Target, a PIN domain protein from Bacteroidales: MGYLFDTNIFITAKNQLPADVWPTFWLRMSELILDGKVFTSTKVREEIERGNDELTLWMTQNHVPGFYIELDREILAQYAETLNWAKGNAVFSSTALDEYANVADSYLVATAAAKGMTLVTFEKSNPLSKRRVMIPDACSAIGVRYCDLNTALREMNVVI

Starting binder, a nanobody (VHH): QVQLVETGGGLVQAGGSLRLSCAASGNIDSIIIMGWFRQAPGKQRELVAAIPYGRDTFYADSVKGRFTISRDNTKGSVYLQMNSLKPEDTAVYYCAAFGPSSRSSVDLYWGRGTQVTVSS

Structure prediction before any mutation:
Amino acid sequence: MGYLFDTNIFITAKNQLPADVWPTFWLRMSELILDGKVFTSTKVREEIERGNDELTLWMTQNHVPGFYIELDREILAQYAETLNWAKGNAVFSSTALDEYANVADSYLVATAAAKGMTLVTFEKSNPLSKRRVMIPDACSAIGVRYCDLNTALREMNVVI
Amino acid sequence: QVQLVETGGGLVQAGGSLRLSCAASGNIDSIIIMGWFRQAPGKQRELVAAIPYGRDTFYADSVKGRFTISRDNTKGSVYLQMNSLKPEDTAVYYCAAFGPSSRSSVDLYWGRGTQVTVSS
Repeated sequence: MGYLFDTNIFITAKNQLPADVWPTFWLRMSELILDGKVFTSTKVREEIERGNDELTLWMTQNHVPGFYIELDREILAQYAETLNWAKGNAVFSSTALDEYANVADSYLVATAAAKGMTLVTFEKSNPLSKRRVMIPDACSAIGVRYCDLNTALREMNVVI
Repeated sequence: QVQLVETGGGLVQAGGSLRLSCAASGNIDSIIIMGWFRQAPGKQRELVAAIPYGRDTFYADSVKGRFTISRDNTKGSVYLQMNSLKPEDTAVYYCAAFGPSSRSSVDLYWGRGTQVTVSS
């Protein structure tokens, strides 16, 4: 259905694929957004807006209605589910639980679950981590598909 | 097994302020998220603001900068400070809580609602 991008997808791309050297990448990303294939959350929007830089401007110029997924009742229910799962998992420290509840990661997992989207992230599974809830592990627990950027681009038939 | 009681609604002129309060009782330690929804006549109930366990908060774009949600976890209370009110804020405001239930991992509990009317 759709691909939900975390903040680090955009930030890493800005830092490693700057538009003056890689203009085709950013054109193709704009096309995916305009075609309604790529989405992100309002929490990601807030994080990017705090940077107040060329990425902020690019995001403002390159979106359609619905690109930023707003929190609704369905997403909030999934947010409660993923937080409940984390609290019930004996591996996680209280600090890890507090962090998970206060960062965009848990919101993104909830959004992907509620909307049937594939969450796109560079994070790797680490189910024994006491200090941090990893996006892939949270996704697996709630039944959310996840993949990295290259996998998402291949599935969307994007060749730069 | 969570009961929610809203107070603080009423009639206010545009530009004015109101503070809504919601008291939770019952198994309040199990509550994961508290929030406020609203429903205007002929419209679906929509999320206004939410405050999960922890310090993060969420606001609908239409109220951001004007409304502030806060939570007292020791009392099981949630508050909505509503400033710079507009006629489009007129609605029944419902307190909501998400917490575990016997039938599912998480369930949604509602208060009875409190009317907010903003006159022009």

The site was largely helical and centred on target Leu76, Tyr79 and Ala80, a mostly nonpolar patch covered by binder Ile33 of CDR1, Ala50 and Pro52 of CDR2, and Phe98 of CDR3. The nanobody framework also reached target Leu76, through Phe37 and Leu47. Around this patch lay the target's polar and charged residues, including Lys43, Arg45, Glu46, Arg73, Glu81, Asn84 and Asn102. Numbering runs sequentially along each chain and follows no antibody scheme.

All structures were computer models, and the effects on binding were predicted from them, not measured. Each variant was built on and compared with the current lead, initially the starting design, and every change refers to the binder.

## Variant 1: positions 33 and 98

Ile33Leu/Phe98Tyr made the modelled interaction weaker and was not kept. Leu33 still met target Leu76, Tyr79 and Ala80, and Tyr98 still lay against target Leu76, Ala77 and Ala80. Elsewhere, binder Leu108 lost target Arg73, while binder Arg55 gained a salt bridge to target Asp98. These contacts did not clearly explain the decline.

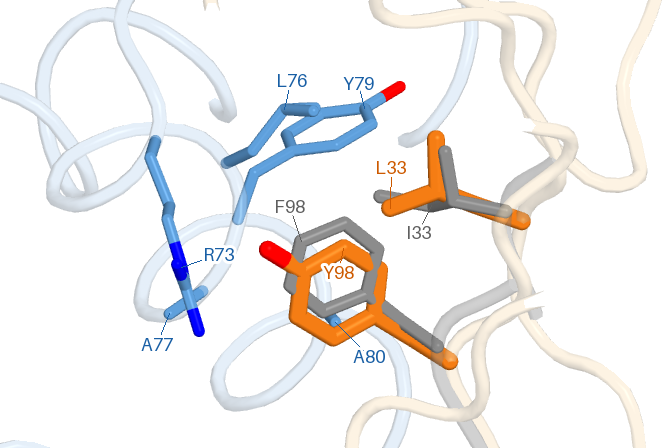
Ile33Leu and Phe98Tyr, with old side chains in gray, new ones in orange, and target Arg73, Leu76, Ala77, Tyr79 and Ala80 in blue. Throughout, dashed lines are the polar contacts of just the one model drawn; the text goes by what most predictions agree on, which may be fewer bonds.

## Variant 2: positions 32 and 108

With Ile32Thr/Leu108Tyr, predicted affinity fell sharply, and the pair was dropped. The smaller, more polar Thr32 in CDR1 kept target Ala80 and Leu83 but lost Asn84, while Tyr108 in CDR3 stayed against target Arg73. Binder Phe98 lost target Ala77 and Ala80, and binder Val106 also lost Ala80, suggesting that CDR3 sat less snugly on the helix.

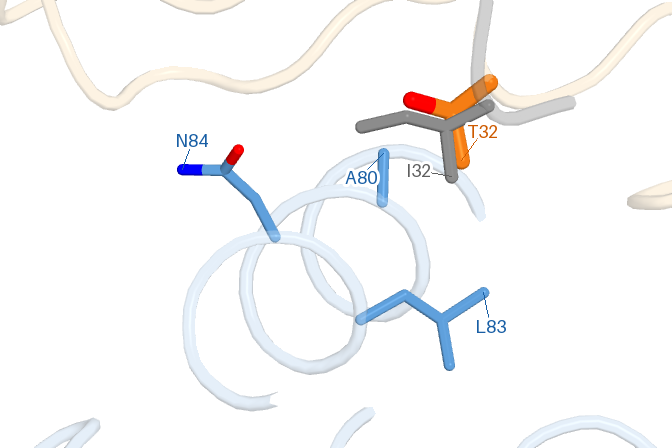
Ile32Thr beside target Ala80, Leu83 and Asn84.

## Variant 3: positions 32 and 52

Ile32Leu/Pro52Ala was predicted to be neutral, so the current lead stood. Leu32 exchanged target Leu83 for Lys87, and Ala52 touched target Tyr79 as the proline had. The backbone hydrogen bond to target Asn102 passed from binder Arg55 to Gly54. Contacts were thus rearranged with no evident net gain.

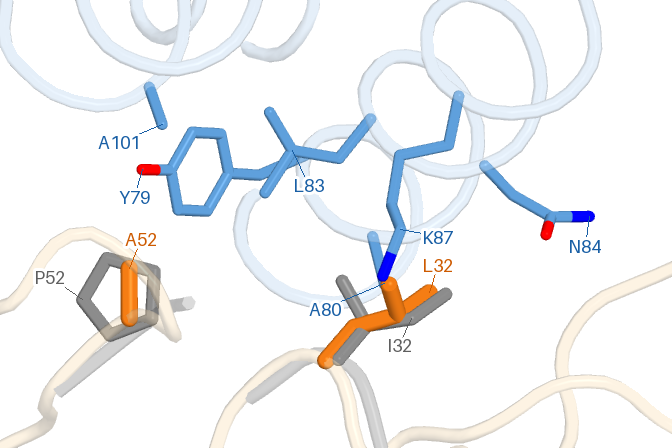
Ile32Leu and Pro52Ala with target Tyr79, Ala80, Leu83, Asn84 and Lys87.

## Variant 4: positions 100 and 105

Pro100Lys/Ser105Ala left predicted affinity about the same and was not adopted. Before and after, these CDR3 positions only grazed target Asn84 and Glu81, respectively. They probably lay too far toward the edge for the added charge or lost hydroxyl to matter.

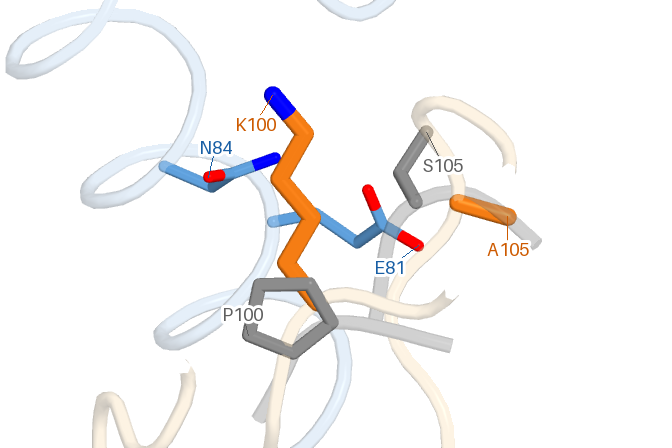
Pro100Lys and Ser105Ala near target Glu81 and Asn84.

## Variant 5: positions 55 and 98

The modelled interface deteriorated with Arg55Glu/Phe98Leu, which was set aside. Glu55 in CDR2 lacked the earlier backbone hydrogen bond to target Asn102. Leu98 kept target Leu76 and Ala80 but no longer reached Ala77, and binder Phe37 lost target Arg73. Either the charge reversal or the loss of the broad aromatic face could have been responsible.

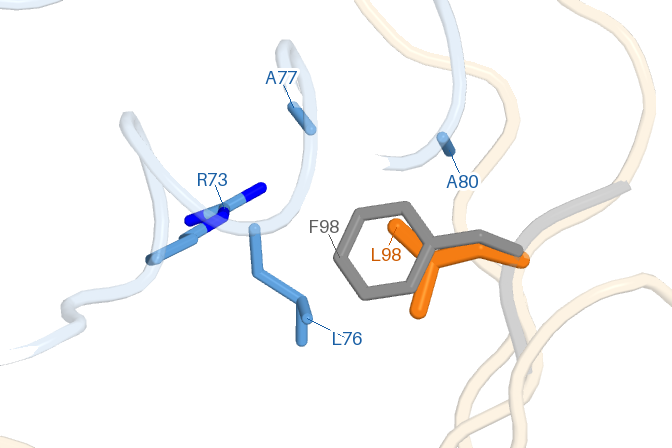
Phe98Leu with target Arg73, Leu76, Ala77 and Ala80.

## Variant 6: positions 33 and 58

Ile33Val/Phe58Ala was expected to enhance affinity and became the current lead. Val33 retained target Tyr79 and Ala80 but not Leu76. In CDR2, Phe58 had rested on target Leu71, whereas Ala58 only brushed that residue and target Lys43. Reduced contact did not explain the gain, although smaller side chains may have let the surfaces settle together more easily.

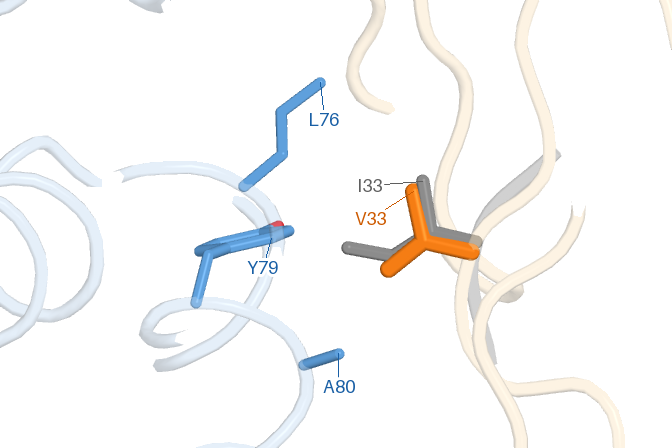
Ile33Val beside target Leu76, Tyr79 and Ala80.

## Variant 7: positions 53 and 58

Tyr53Glu/Ala58Leu was predicted to be deleterious and went no further. Glu53 in CDR2 replaced the tyrosine's packing against target Lys87 with a salt bridge, and Leu58 reached target Lys43, Leu71 and Tyr107. However, binder Thr57 lost its backbone hydrogen bond to target Lys43, and binder Val33 lost target Ala80. Exposed salt bridges compete with water, so this one may have offered little compensation.

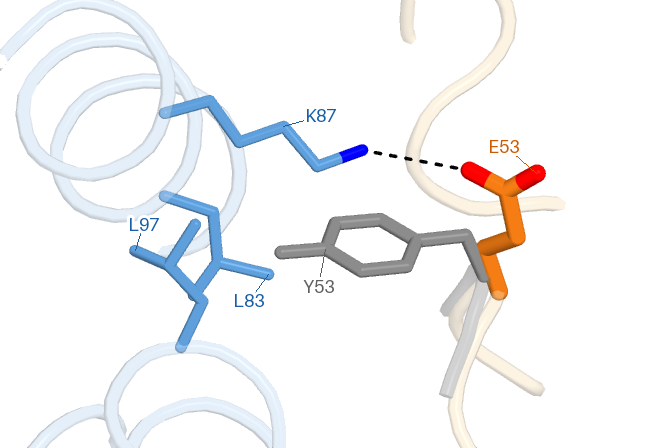
Tyr53Glu with target Leu83, Lys87 and Leu97.

## Variant 8: positions 52 and 100

After Pro52Tyr/Pro100Thr, the modelled interaction became much weaker, and neither change was kept. Tyr52 extended beyond target Tyr79 to Leu71, Leu76 and Tyr107, and Thr100 made fuller contact with target Asn84. Yet binder Val33 lost target Ala80, and binder Arg55 lost its backbone hydrogen bond to target Asn102. The large ring may have won its contacts by displacing its neighbours.

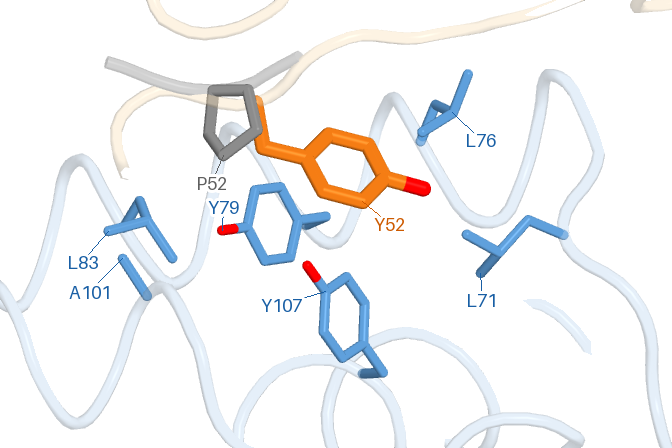
Pro52Tyr among target Leu71, Leu76, Tyr79 and Tyr107.

## Variant 9: positions 32 and 52

Ile32Leu/Pro52Ala, now made alongside Val33 and Ala58, raised predicted affinity and was carried forward. Leu32 traded target Ala80 for Lys87 while keeping Leu83 and Asn84, and Ala52 stayed on target Tyr79. The backbone hydrogen bond to target Asn102 again moved from binder Arg55 to Gly54.

This time, binder Tyr53 also gained a hydrogen bond to the backbone of target Leu97. Removing the rigid proline may have allowed CDR2 to adjust. The same pair had been neutral in variant 3, so its value appeared to depend on the surrounding residues.

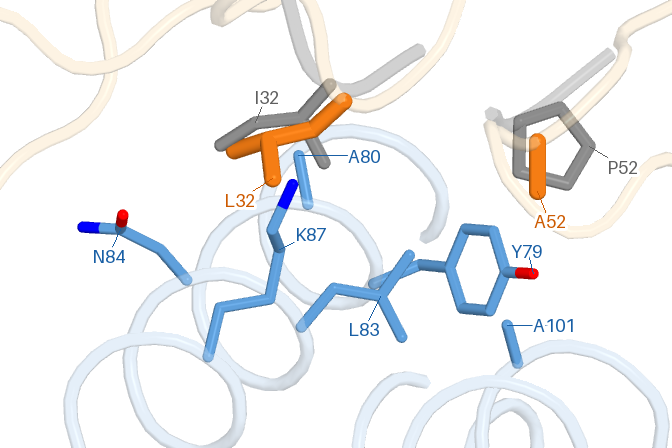
Ile32Leu and Pro52Ala with target Tyr79, Ala80, Leu83, Asn84 and Lys87.

## Variant 10: positions 56 and 98

Asp56Pro/Phe98His was expected to reduce affinity greatly and was discarded. Asp56 in CDR2 had formed a salt bridge with target Lys43 and hydrogen bonds with target Asn102 and Tyr107; Pro56 made no lasting contact. Nearby, binder Tyr53 lost target Leu83, Lys87 and Leu97, suggesting that proline distorted the loop. The more polar His98 gained a hydrogen bond to target Glu81 but left the hydrophobic Leu76.

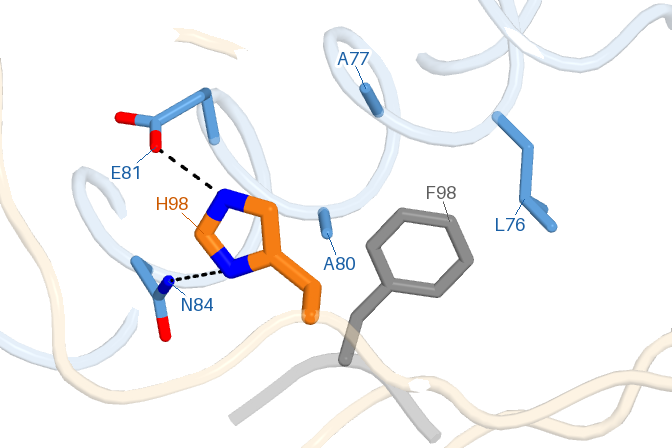
Phe98His with target Leu76, Ala77, Ala80 and Glu81.

## Variant 11: positions 50 and 53

With Ala50Tyr/Tyr53Leu, the modelled interface deteriorated markedly, leaving the current lead in place. Tyr50 added contacts with target Leu71 and Tyr107, including a hydrogen bond to the latter, but binder Val33 and Phe37 both lost target Leu76, possibly through crowding. Leu53 only skimmed target Leu83 and Ala101, giving up the tyrosine's contact with target Lys87 and its hydrogen bond to the Leu97 backbone.

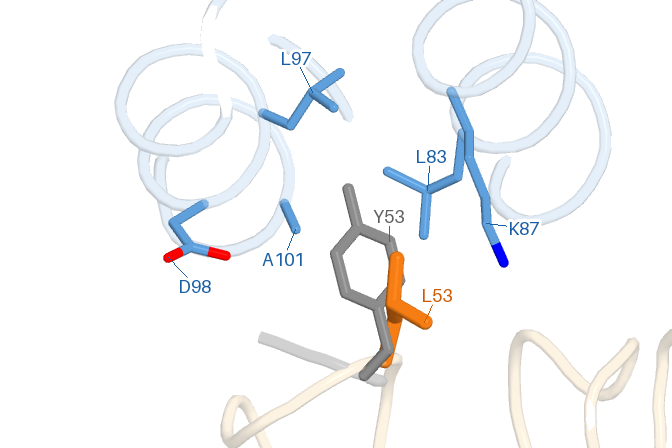
Tyr53Leu near target Leu83, Lys87, Leu97 and Ala101.

## Variant 12: positions 56 and 108

Asp56Ala/Leu108Glu strengthened the modelled interaction and became the current lead. Ala56 gave up the aspartate's salt bridge and hydrogen bonds and instead nestled against target Ala101 and Asn102. Glu108 preserved the leucine's contact with target Arg73 and added a salt bridge to it.

That charge pairing was a plausible source of the gain, as was avoiding the cost of stripping water from Asp56, but neither change was tested alone. The gain came even though binder Tyr53 lost target Lys87 and its hydrogen bond to target Leu97.

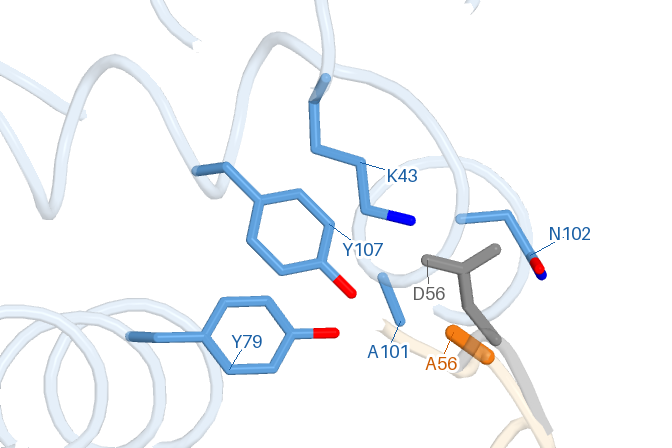
Asp56Ala with target Lys43, Ala101, Asn102 and Tyr107.

## Variant 13: positions 99 and 104

Gly99Ala/Ser104Thr, both in CDR3, was predicted to be neutral and was not retained. Position 99 made no consistent contact in either form, and position 104 stayed at the fringe of target Glu81 and Asn84. New backbone hydrogen bonds, from binder Asp61 to target Glu70 and binder Ser102 to target Asn84, brought no net benefit.

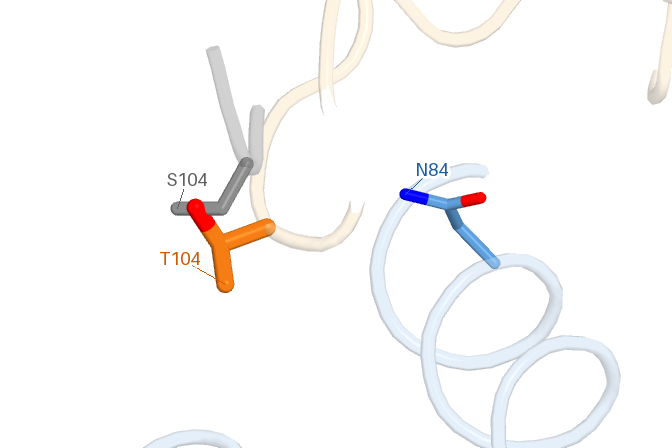
Ser104Thr near target Asn84.

## Variant 14: positions 100 and 102

Predicted affinity held steady with Pro100Ala/Ser102Thr, and the current lead was unchanged. Ala100 touched target Asn84 more lightly than proline had, and binder position 102 remained without a stable partner. As in variants 4 and 13, this stretch of CDR3 seemed tolerant of substitution.

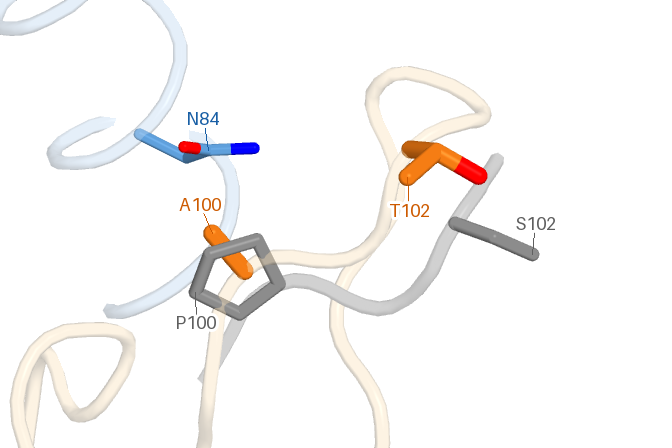
Pro100Ala and Ser102Thr with target Asn84.

## Variant 15: positions 32 and 54

Leu32Ile/Gly54Tyr made little difference to the modelled interaction and was not taken forward. In the current lead, Leu32 rested only on target Asn84, and isoleucine added target Ala80 and Leu83. Gly54 had lain at the margin of target Asp98 and Asn102, while the tyrosine found no regular contact. Broader packing at binder position 32 did not make this pair an improvement.

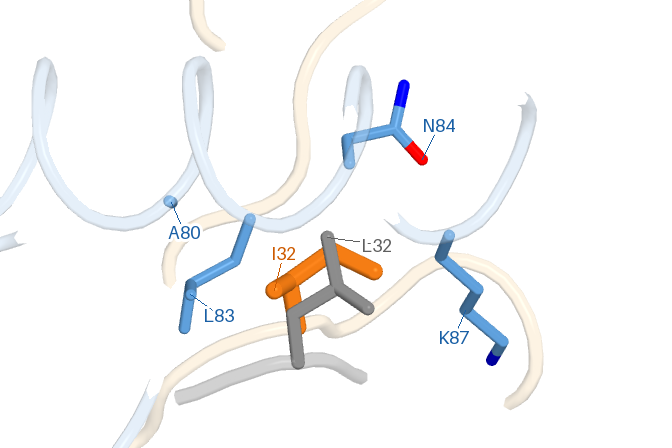
Leu32Ile beside target Ala80, Leu83, Asn84 and Lys87.

## Variant 16: positions 33 and 98

Val33Met/Phe98Val was predicted to be strongly deleterious and was rejected. Val33 had by now regained target Leu76 alongside Tyr79 and Ala80; methionine lost Tyr79. Val98 reached only target Ala80, abandoning Leu76 and Ala77. Binder Phe37 also lost target Leu76, and binder Val106 its backbone hydrogen bond to target Glu81. Poorer coverage of the central patch was the likely cause.

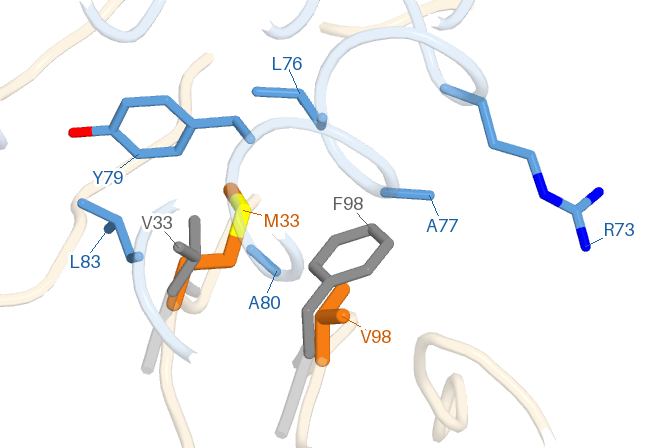
Val33Met and Phe98Val with target Leu76, Ala77, Tyr79 and Ala80.

## Variant 17: positions 33 and 56

With Val33Ala/Ala56Gly, predicted affinity fell, so the current lead remained. Ala33 kept target Leu76 and Tyr79 but lost Ala80. Gly56 exchanged packing against target Ala101 and Asn102 for a backbone hydrogen bond to Asn102. This further trimming may have removed useful nonpolar surface or made CDR2 too flexible.

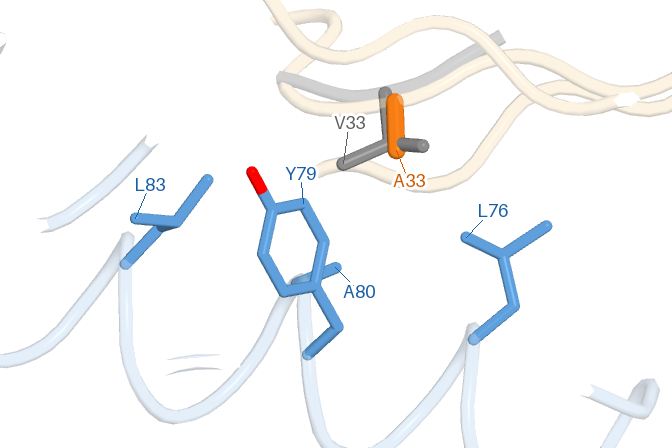
Val33Ala beside target Leu76, Tyr79, Ala80 and Leu83.

## The final design and what the target favored

The best design was variant 12, which carried Ile32Leu/Ile33Val/Pro52Ala/Asp56Ala/Phe58Ala/Leu108Glu and had far higher predicted affinity than the start.

Final sequence: QVQLVETGGGLVQAGGSLRLSCAASGNIDSILVMGWFRQAPGKQRELVAAIAYGRATAYADSVKGRFTISRDNTKGSVYLQMNSLKPEDTAVYYCAAFGPSSRSSVDEYWGRGTQVTVSS

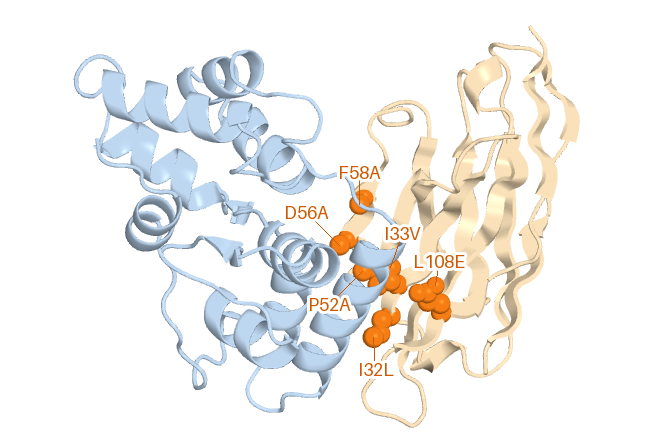
The final complex, with the target in pale blue, the binder in pale orange, and side chains that differ from the start as orange spheres.

The predictions favored close nonpolar coverage of target Leu76, Ala77, Tyr79 and Ala80, with phenylalanine at binder position 98 and a compact valine at 33, supported by framework Phe37. Every variant replacing Phe98 fared worse, although changes always came in pairs, so preferences at single positions remain inferences. In CDR2, the models favored alanine at 50, 52, 56 and 58, with Tyr53 lying against target Leu83 and Leu97. Leucine or isoleucine suited binder position 32.

At the rim, the favored design paired an acidic residue at binder position 108 with target Arg73. It also kept contacts whose importance went untested: salt bridges from binder Asp61 and Lys64 to target Arg45 and Glu46, and backbone hydrogen bonds from binder Thr57 and Val106 to target Lys43 and Glu81, respectively.

The predictions argued against variants with tyrosine at binder position 50 or 52, proline or glycine at 56, or a replacement for Tyr53. Changes confined to binder positions 99 to 105 offered little. Overall, the models favored a compact CDR2 and an intact central patch over bulky side chains that gained contacts while their neighbours lost them.